Designing a minibinder against a Caulobacter DUF86 domain-containing protein

The starting design is a 66-residue minibinder that rests two helices and a loop against its target, a DUF86 domain-containing protein from Caulobacter. Every structure and binding outcome here is computed, and none is measured.

Target sequence: MSKTSRDAAARLGDIEKAIQRIRLYPAGLDADGLEASFMAFDAVLMNIQVIGESVSKLPDSLKAVVDPAPPWTQIVAVRNLVSHGYPDVDPDVIWTIVTTRLEDLEVAVDQMSRALATR

Starting design: MTEEELKEKQERAFRRAVAILKEYKRRLESGEDTPELRARYELLKALIGWAGGFEFDDDAIDELLQ

This is the structural model for those sequences.
């Protein structure tokens, strides 16, 4: 496995771990429960930032195998979260990402992992 | 909360977020272009796009939810 393939595999692993962490904090909660758990909300935001950073380091050629593609540009842009407790983000928007868009990303990660394994 | 109530709550939050994004764009265009406002604008734009499942540029913002 080349250095580029090892680096990509590591980034895919980081994304998978971040998704798993988000899903643990807040198991069984809705958006109201997420708002009430200040520590869990901060943890979710930190892992969303990790996802953005990890996606930014994936080769464009690997992202190109994904169909349907998640909005890569938007996902990368969230890597710029600068502090927890970040005041302008509606928790319901974050909850939409958690409940709806992480599955799309997980499917994308599986497609990229399969592509790496065949080469 | 029912699935329909959750969806409606999320749609209201999405509409509020878009309204805030439009206001940030207006402030940036009026000459209030500070690093802090620019950063908030770019991050909110990213979150709206990811939550909505689509990419859009600055020129498309005024047409969102019309």
């Amino acid at each position: 496995m080349s250095k580029t393939s090892r680096d990509a595999a590591a980034r895919l692993g980081d994304i998978e771990k971040a998704i798993q962490r988000i899903r643990l904090y807040p198991a069984g909660l809705d958006a109201d429960g997420l708002e009430a758990s200040f520590m869990a909300f901060d943890a979710v935001l930190m892992n969303i930032q990790v996802i953005g950073e990890s996606v930014s380091k994936l080769p464009d050629s690997l992202k190109a195998v994904v169909d349907p593609a998640p909005p890569w540009t938007q996902i990368v842009a969230v890597r710029n979260l600068v502090s927890h407790g970040y005041p302008d983000v509606d928790p319901d928007v974050i909850w939409t990402i958690v409940t709806t868009r992480l599955e799309d990303l997980e499917v994308a990660v599986d497609q990229m992992s399969r592509a790496l394994a065949t080469r | 909360m029912t699935e329909e109530e959750l969806k409606e709550k999320q749609e209201r939050a999405f509409r509020r977020a878009v309204a805030i994004l439009k206001e940030y764009k207006r402030r940036l265009e009026s000459g209030e272009d500070t690093p802090e406002l620019r950063a908030r604008y770019e991050l909110l734009k990213a979150l709206i796009g990811w939550a909505g499942g689509f990419e859009f540029d600055d020129d498309a913002i005024d047409e969102l939810l019309q």

The binder's second helix sets Trp50 among target Ile48, Ile51, Ile75, Val78, Ile97 and Arg101. Binder Lys9, Arg16 and Arg40 form salt bridges with target aspartates, while the loop follows target Pro71 through Gln74. Each design makes one replacement in the parent sequence, meaning the best binder so far.

Problem: Does Ala51→Glu undermine what the parent sequence already does well against the target?

Solution: Yes, it undermines predicted binding. In the second helix, alanine touches target Thr96 and Ile97, and its backbone hydrogen-bonds to target Arg101. Glutamate keeps these contacts and reaches target Val93, but its charge may be poorly accommodated on this largely nonpolar patch.

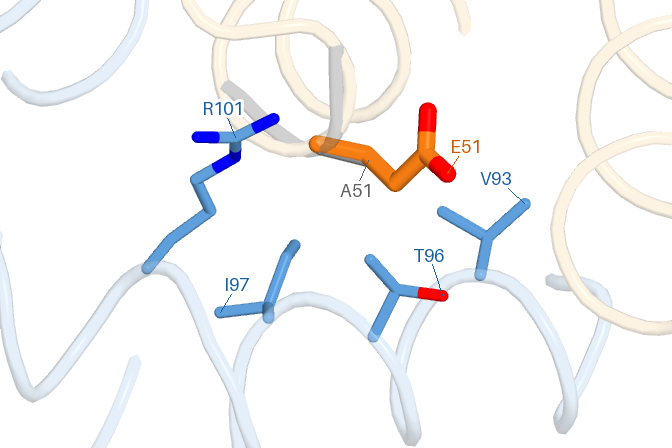
Ala51→Glu, with the old side chain gray, the new one orange, and target Val93, Thr96, Ile97 and Arg101 blue. Each close-up shows one of several predicted models, with close polar atoms joined by dashes; a bond that most other predictions lack is treated as absent in the text.

Problem: Does Ala46→Val weaken the interaction between binder and target?

Solution: Yes, the modelled interaction weakens. This second-helix alanine lies against target Gln74 and Ala77, and valine also reaches Val78. Contacts along the binder's first helix shift toward target Trp95, suggesting that the added bulk changes how the binder sits.

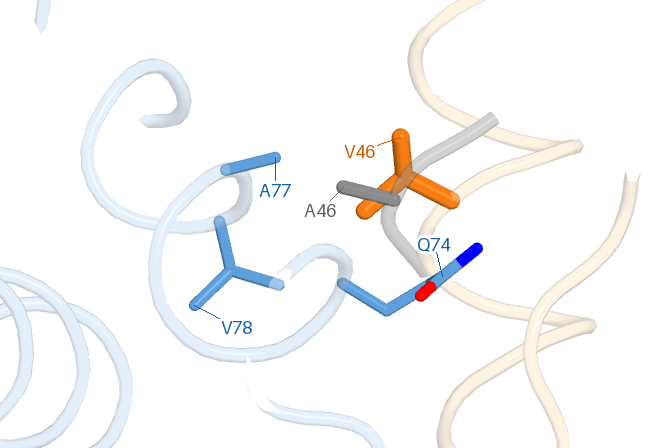
Ala46→Val beside target Gln74, Ala77 and Val78.

Problem: Does Ala46→Asn cost us anything in binding?

Solution: Yes, some predicted binding is lost. Asparagine meets target Gln74 and Ala77 just as alanine does, but gains no hydrogen bond to them. It probably brings bulk and polarity into a tight spot without compensation.

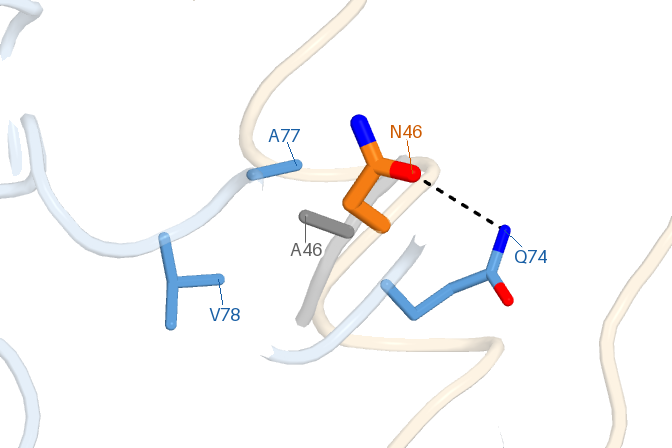
Ala46→Asn beside target Gln74, Ala77 and Val78.

Problem: Does Arg40→Lys undermine what the parent sequence does well?

Solution: No, it keeps pace in the prediction. Arginine in the second helix forms a salt bridge with target Asp88, which lysine only grazes. That bridge appears dispensable, though without a gain the parent keeps arginine.

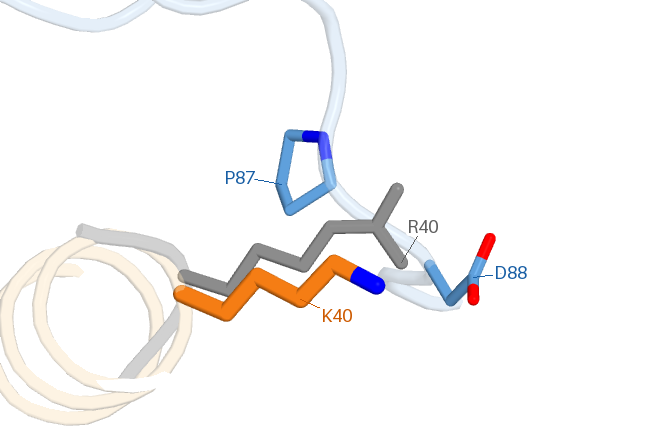
Arg40→Lys near target Pro87 and Asp88.

Problem: Does Ala13→Tyr weaken the interaction with the target?

Solution: Yes, the predicted interaction is far weaker. Alanine in the first helix rests on target Asp92, and tyrosine adds target Ala31 and Trp95. However, binder Lys9, Gln10 and Leu47 lose their packing against target Asp92, Thr96 and Val89, respectively. The large ring may wedge the surfaces out of position.

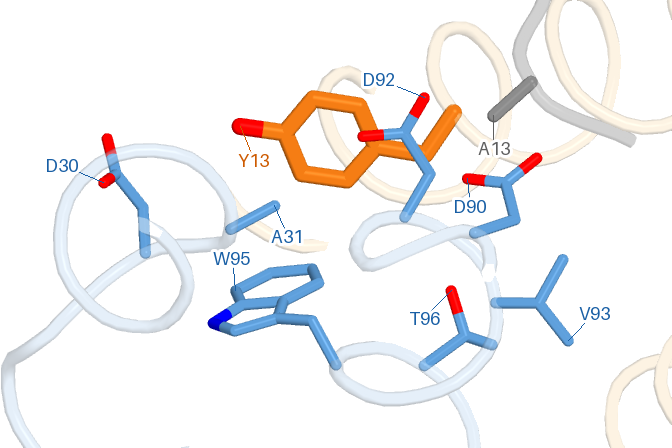
Ala13→Tyr among target residues including Ala31, Asp92 and Trp95.

Problem: Does Ala13→Val cost us any binding?

Solution: No cost; predicted binding holds. Valine keeps the contact with target Asp92 and adds Val93, while binder Lys9 and Gln10 give up some contacts. A modest increase in size seems tolerable, but alanine stays in the parent.

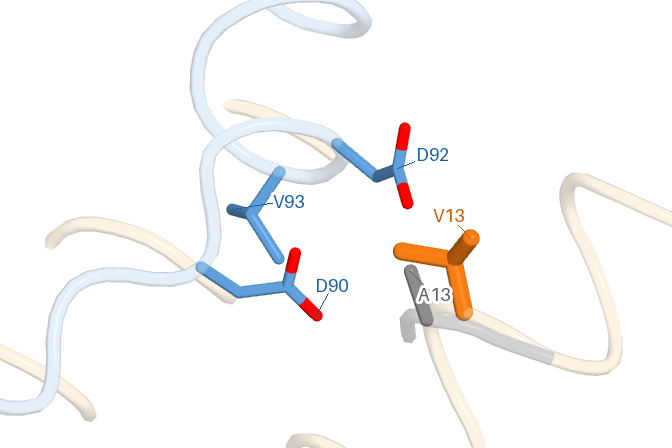
Ala13→Val near target Asp90, Asp92 and Val93.

Problem: Does Ala46→Thr undermine the parent sequence's hold on the target?

Solution: Yes, it severely undermines predicted binding. Threonine touches target Gln74 and Ala77, as alanine does, and first-helix contacts shift toward target Trp95. Valine, asparagine and threonine all exceed alanine in size, which points to crowding, although the contacts do not explain why threonine fares worst.

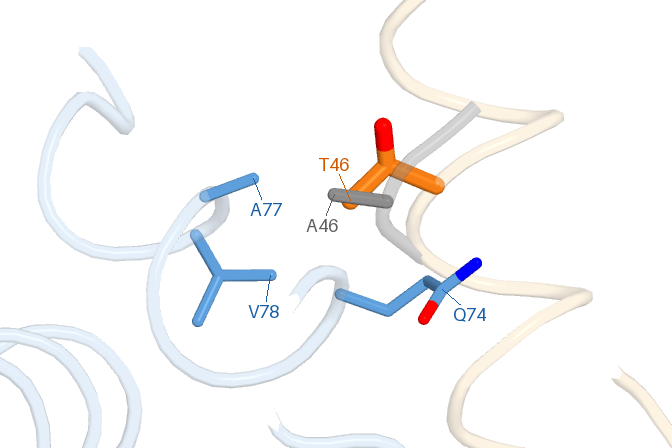
Ala46→Thr beside target Gln74, Ala77 and Val78.

Problem: Does Ala13→Lys weaken the interaction between binder and target?

Solution: Yes, it weakens the computed interaction. Lysine adds a salt bridge to the existing contact with target Asp92, but binder Lys9 and Gln10 lose packing. As with tyrosine, the side chain is probably too large, even though its charge is complementary.

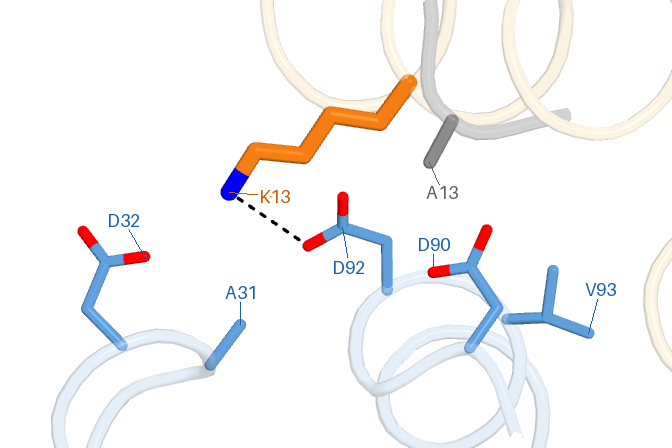
Ala13→Lys near target Asp32, Asp90 and Asp92.

Problem: Does Phe56→Ile cost us anything in binding to the target?

Solution: No, it gains predicted binding, and this design becomes the parent sequence. The loop phenylalanine makes a backbone hydrogen bond to target Gln74, whereas isoleucine hardly meets that residue. Neighbouring binder Glu55 gains a hydrogen bond to target Thr73, so the benefit may come from how the loop settles.

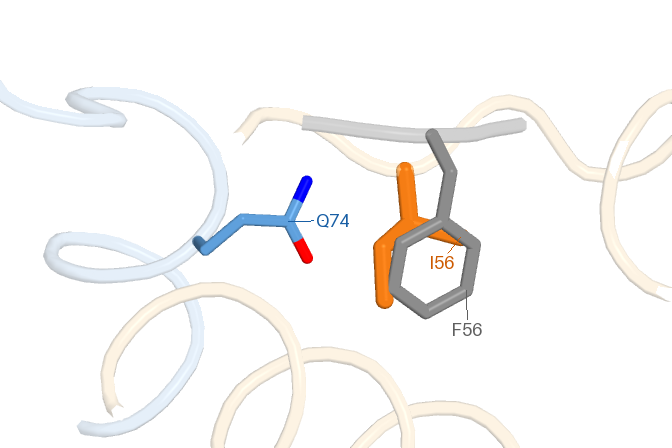
Phe56→Ile beside target Gln74.

Problem: Does Leu47→Gln undermine what the new parent sequence does well?

Solution: No, it is predicted to keep pace. Leucine in the second helix lies against target Val89 and Ile94. Glutamine retains the Ile94 contact and hydrogen-bonds to the backbone of target Asp88 and Asp90, apparently an even trade for the lost nonpolar packing. Leucine stays.

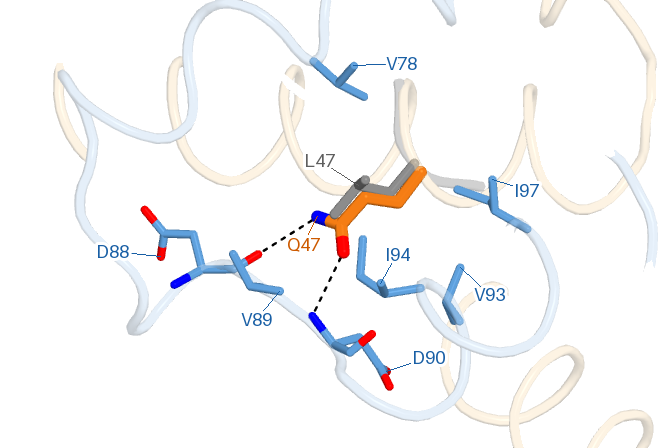
Leu47→Gln among target Asp88, Val89, Asp90 and Ile94.

Problem: Does Glu55→Asn weaken the interaction with the target?

Solution: No, the modelled interaction is essentially unaffected. The loop glutamate rests on target Pro71 and Thr73 and hydrogen-bonds along Trp72 to Gln74. Asparagine touches target Pro71 and Gln74 and keeps only the bond to the Thr73 backbone, which may be enough. The parent retains glutamate.

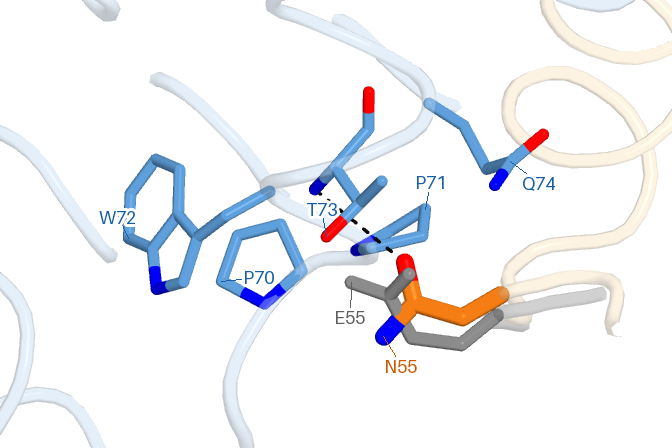
Glu55→Asn alongside target Pro70 through Gln74.

Problem: Does Phe54→Trp cost us any binding?

Solution: Yes, predicted binding falls. At this loop position, either ring only brushes target Pro71 and Gln74, so the contacts do not explain the loss.

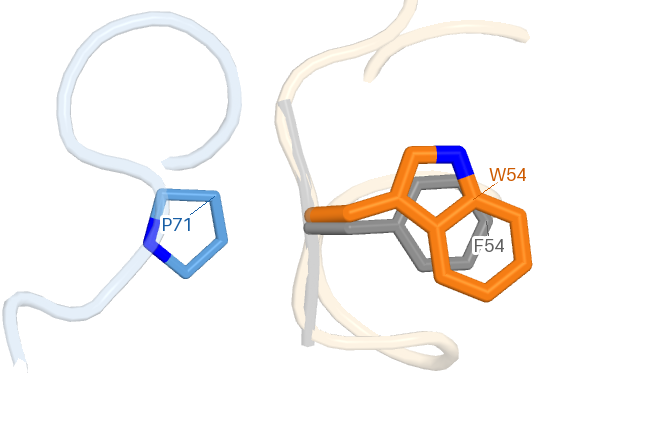
Phe54→Trp near target Pro71.

Problem: Does Ala39→His undermine what the parent sequence already does well?

Solution: No, it builds on it, improving predicted binding, and joins Ile56 in the parent sequence. This second-helix alanine has no lasting contact with the target, while histidine reaches target Asn80 and Tyr86. Binder Tyr24 also gains packing against target Asp88. The wider interface plausibly outweighs the contacts lost with target Asp32 and Ile94.

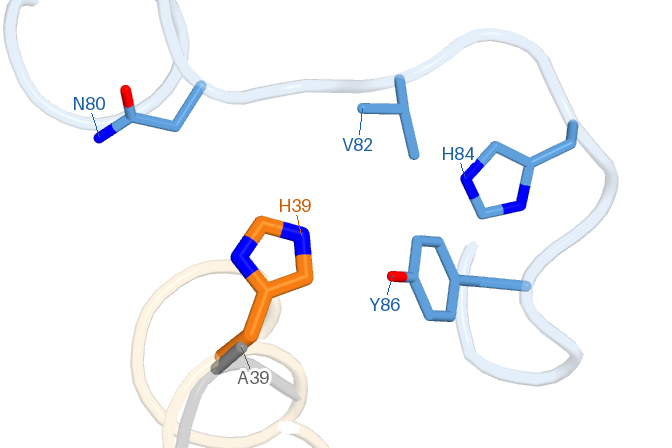
Ala39→His near target Asn80, Val82, His84 and Tyr86.

Problem: Does Gln10→Pro weaken the interaction between binder and target?

Solution: Yes, the interaction is expected to weaken. Glutamine in the first helix skims target Asp92, Trp95, Thr96 and Thr99, and proline skims only Thr96. Proline lacks the backbone hydrogen-bond donor that a helix uses, and distortion could explain why binder Arg16 loses its salt bridge to target Asp90.

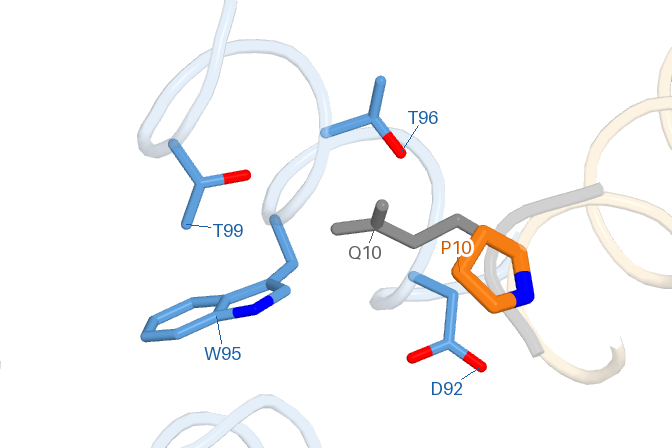
Gln10→Pro facing target Asp92, Trp95, Thr96 and Thr99.

Problem: Does Gln10→His cost us anything in binding?

Solution: Yes, some computed binding is lost. Where glutamine makes only glancing contact, histidine presses against target Trp95, Thr96 and Thr100 and hydrogen-bonds to Thr96 and Thr99. Salt bridges rearrange, with binder Lys9 leaving target Asp92, and binder Tyr24 loses packing against target Asp88. Like proline, histidine may disturb the seating of the first helix.

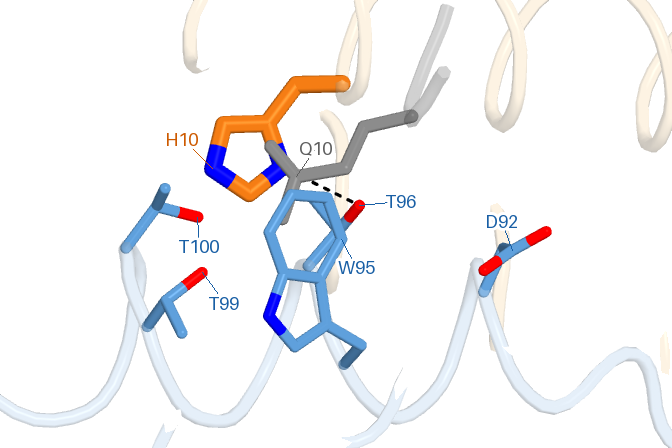
Gln10→His facing target Trp95, Thr96, Thr99 and Thr100.

Problem: Does Ile56→Glu undermine the parent sequence's hold on the target?

Solution: Yes, it undermines the predicted hold. Glutamate exchanges a faint contact with target Gln74 for a backbone hydrogen bond to Thr73. Although binder His39 gains contacts, binder Lys9 trades target Asp92 for Asp30, and binder Tyr24 loses its hydrogen bond to target Asp88. A change in this loop may shift the whole binder.

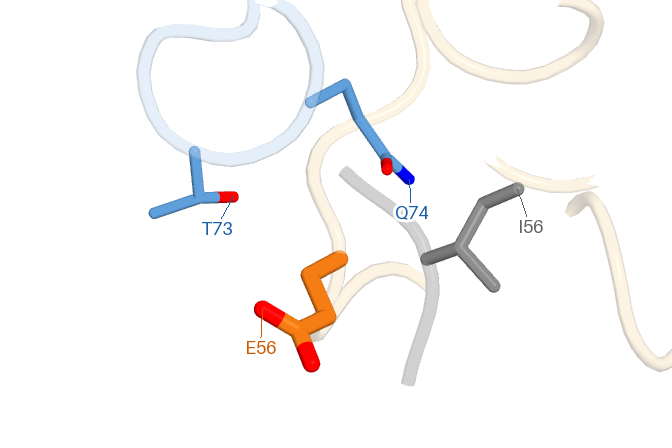
Ile56→Glu beside target Thr73 and Gln74.

The best design overall carries Ala39→His/Phe56→Ile. Its predicted binding is far better than that of the start, and its interface is modelled with confidence.

Final design: MTEEELKEKQERAFRRAVAILKEYKRRLESGEDTPELRHRYELLKALIGWAGGFEIDDDAIDELLQ

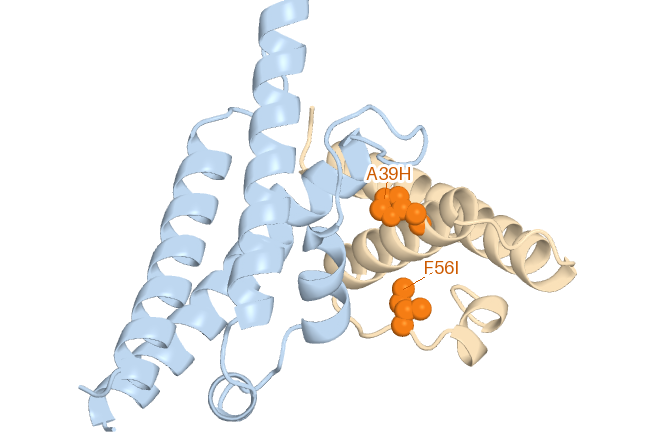
The final complex, with the target pale blue, the binder pale orange and the Ala39→His/Phe56→Ile side chains as orange spheres.

The predictions favor a binder with a nonpolar centre, where Trp50 sits among the target's aliphatic side chains, flanked by Leu43, Ala46, Leu47 and Ala51. Binder Lys9, Arg16, Tyr24 and Arg40 offer positive charges and hydrogen bonds to target Asp88, Asp90 and Asp92. The roles of unvaried residues, including Trp50, are inferred from contacts alone.

Around that centre, the predictions favor histidine at binder position 39, reaching target Asn80 and Tyr86, and isoleucine at 56, next to a polar residue at 55 that bonds to the target backbone. They prefer alanine at 46 and alanine or valine at 13, and they tolerate lysine at 40 and glutamine at 47. They disfavor larger side chains at 13 and 46, glutamate at 51 or 56, tryptophan at 54, and proline or histidine at 10, even where these add contacts.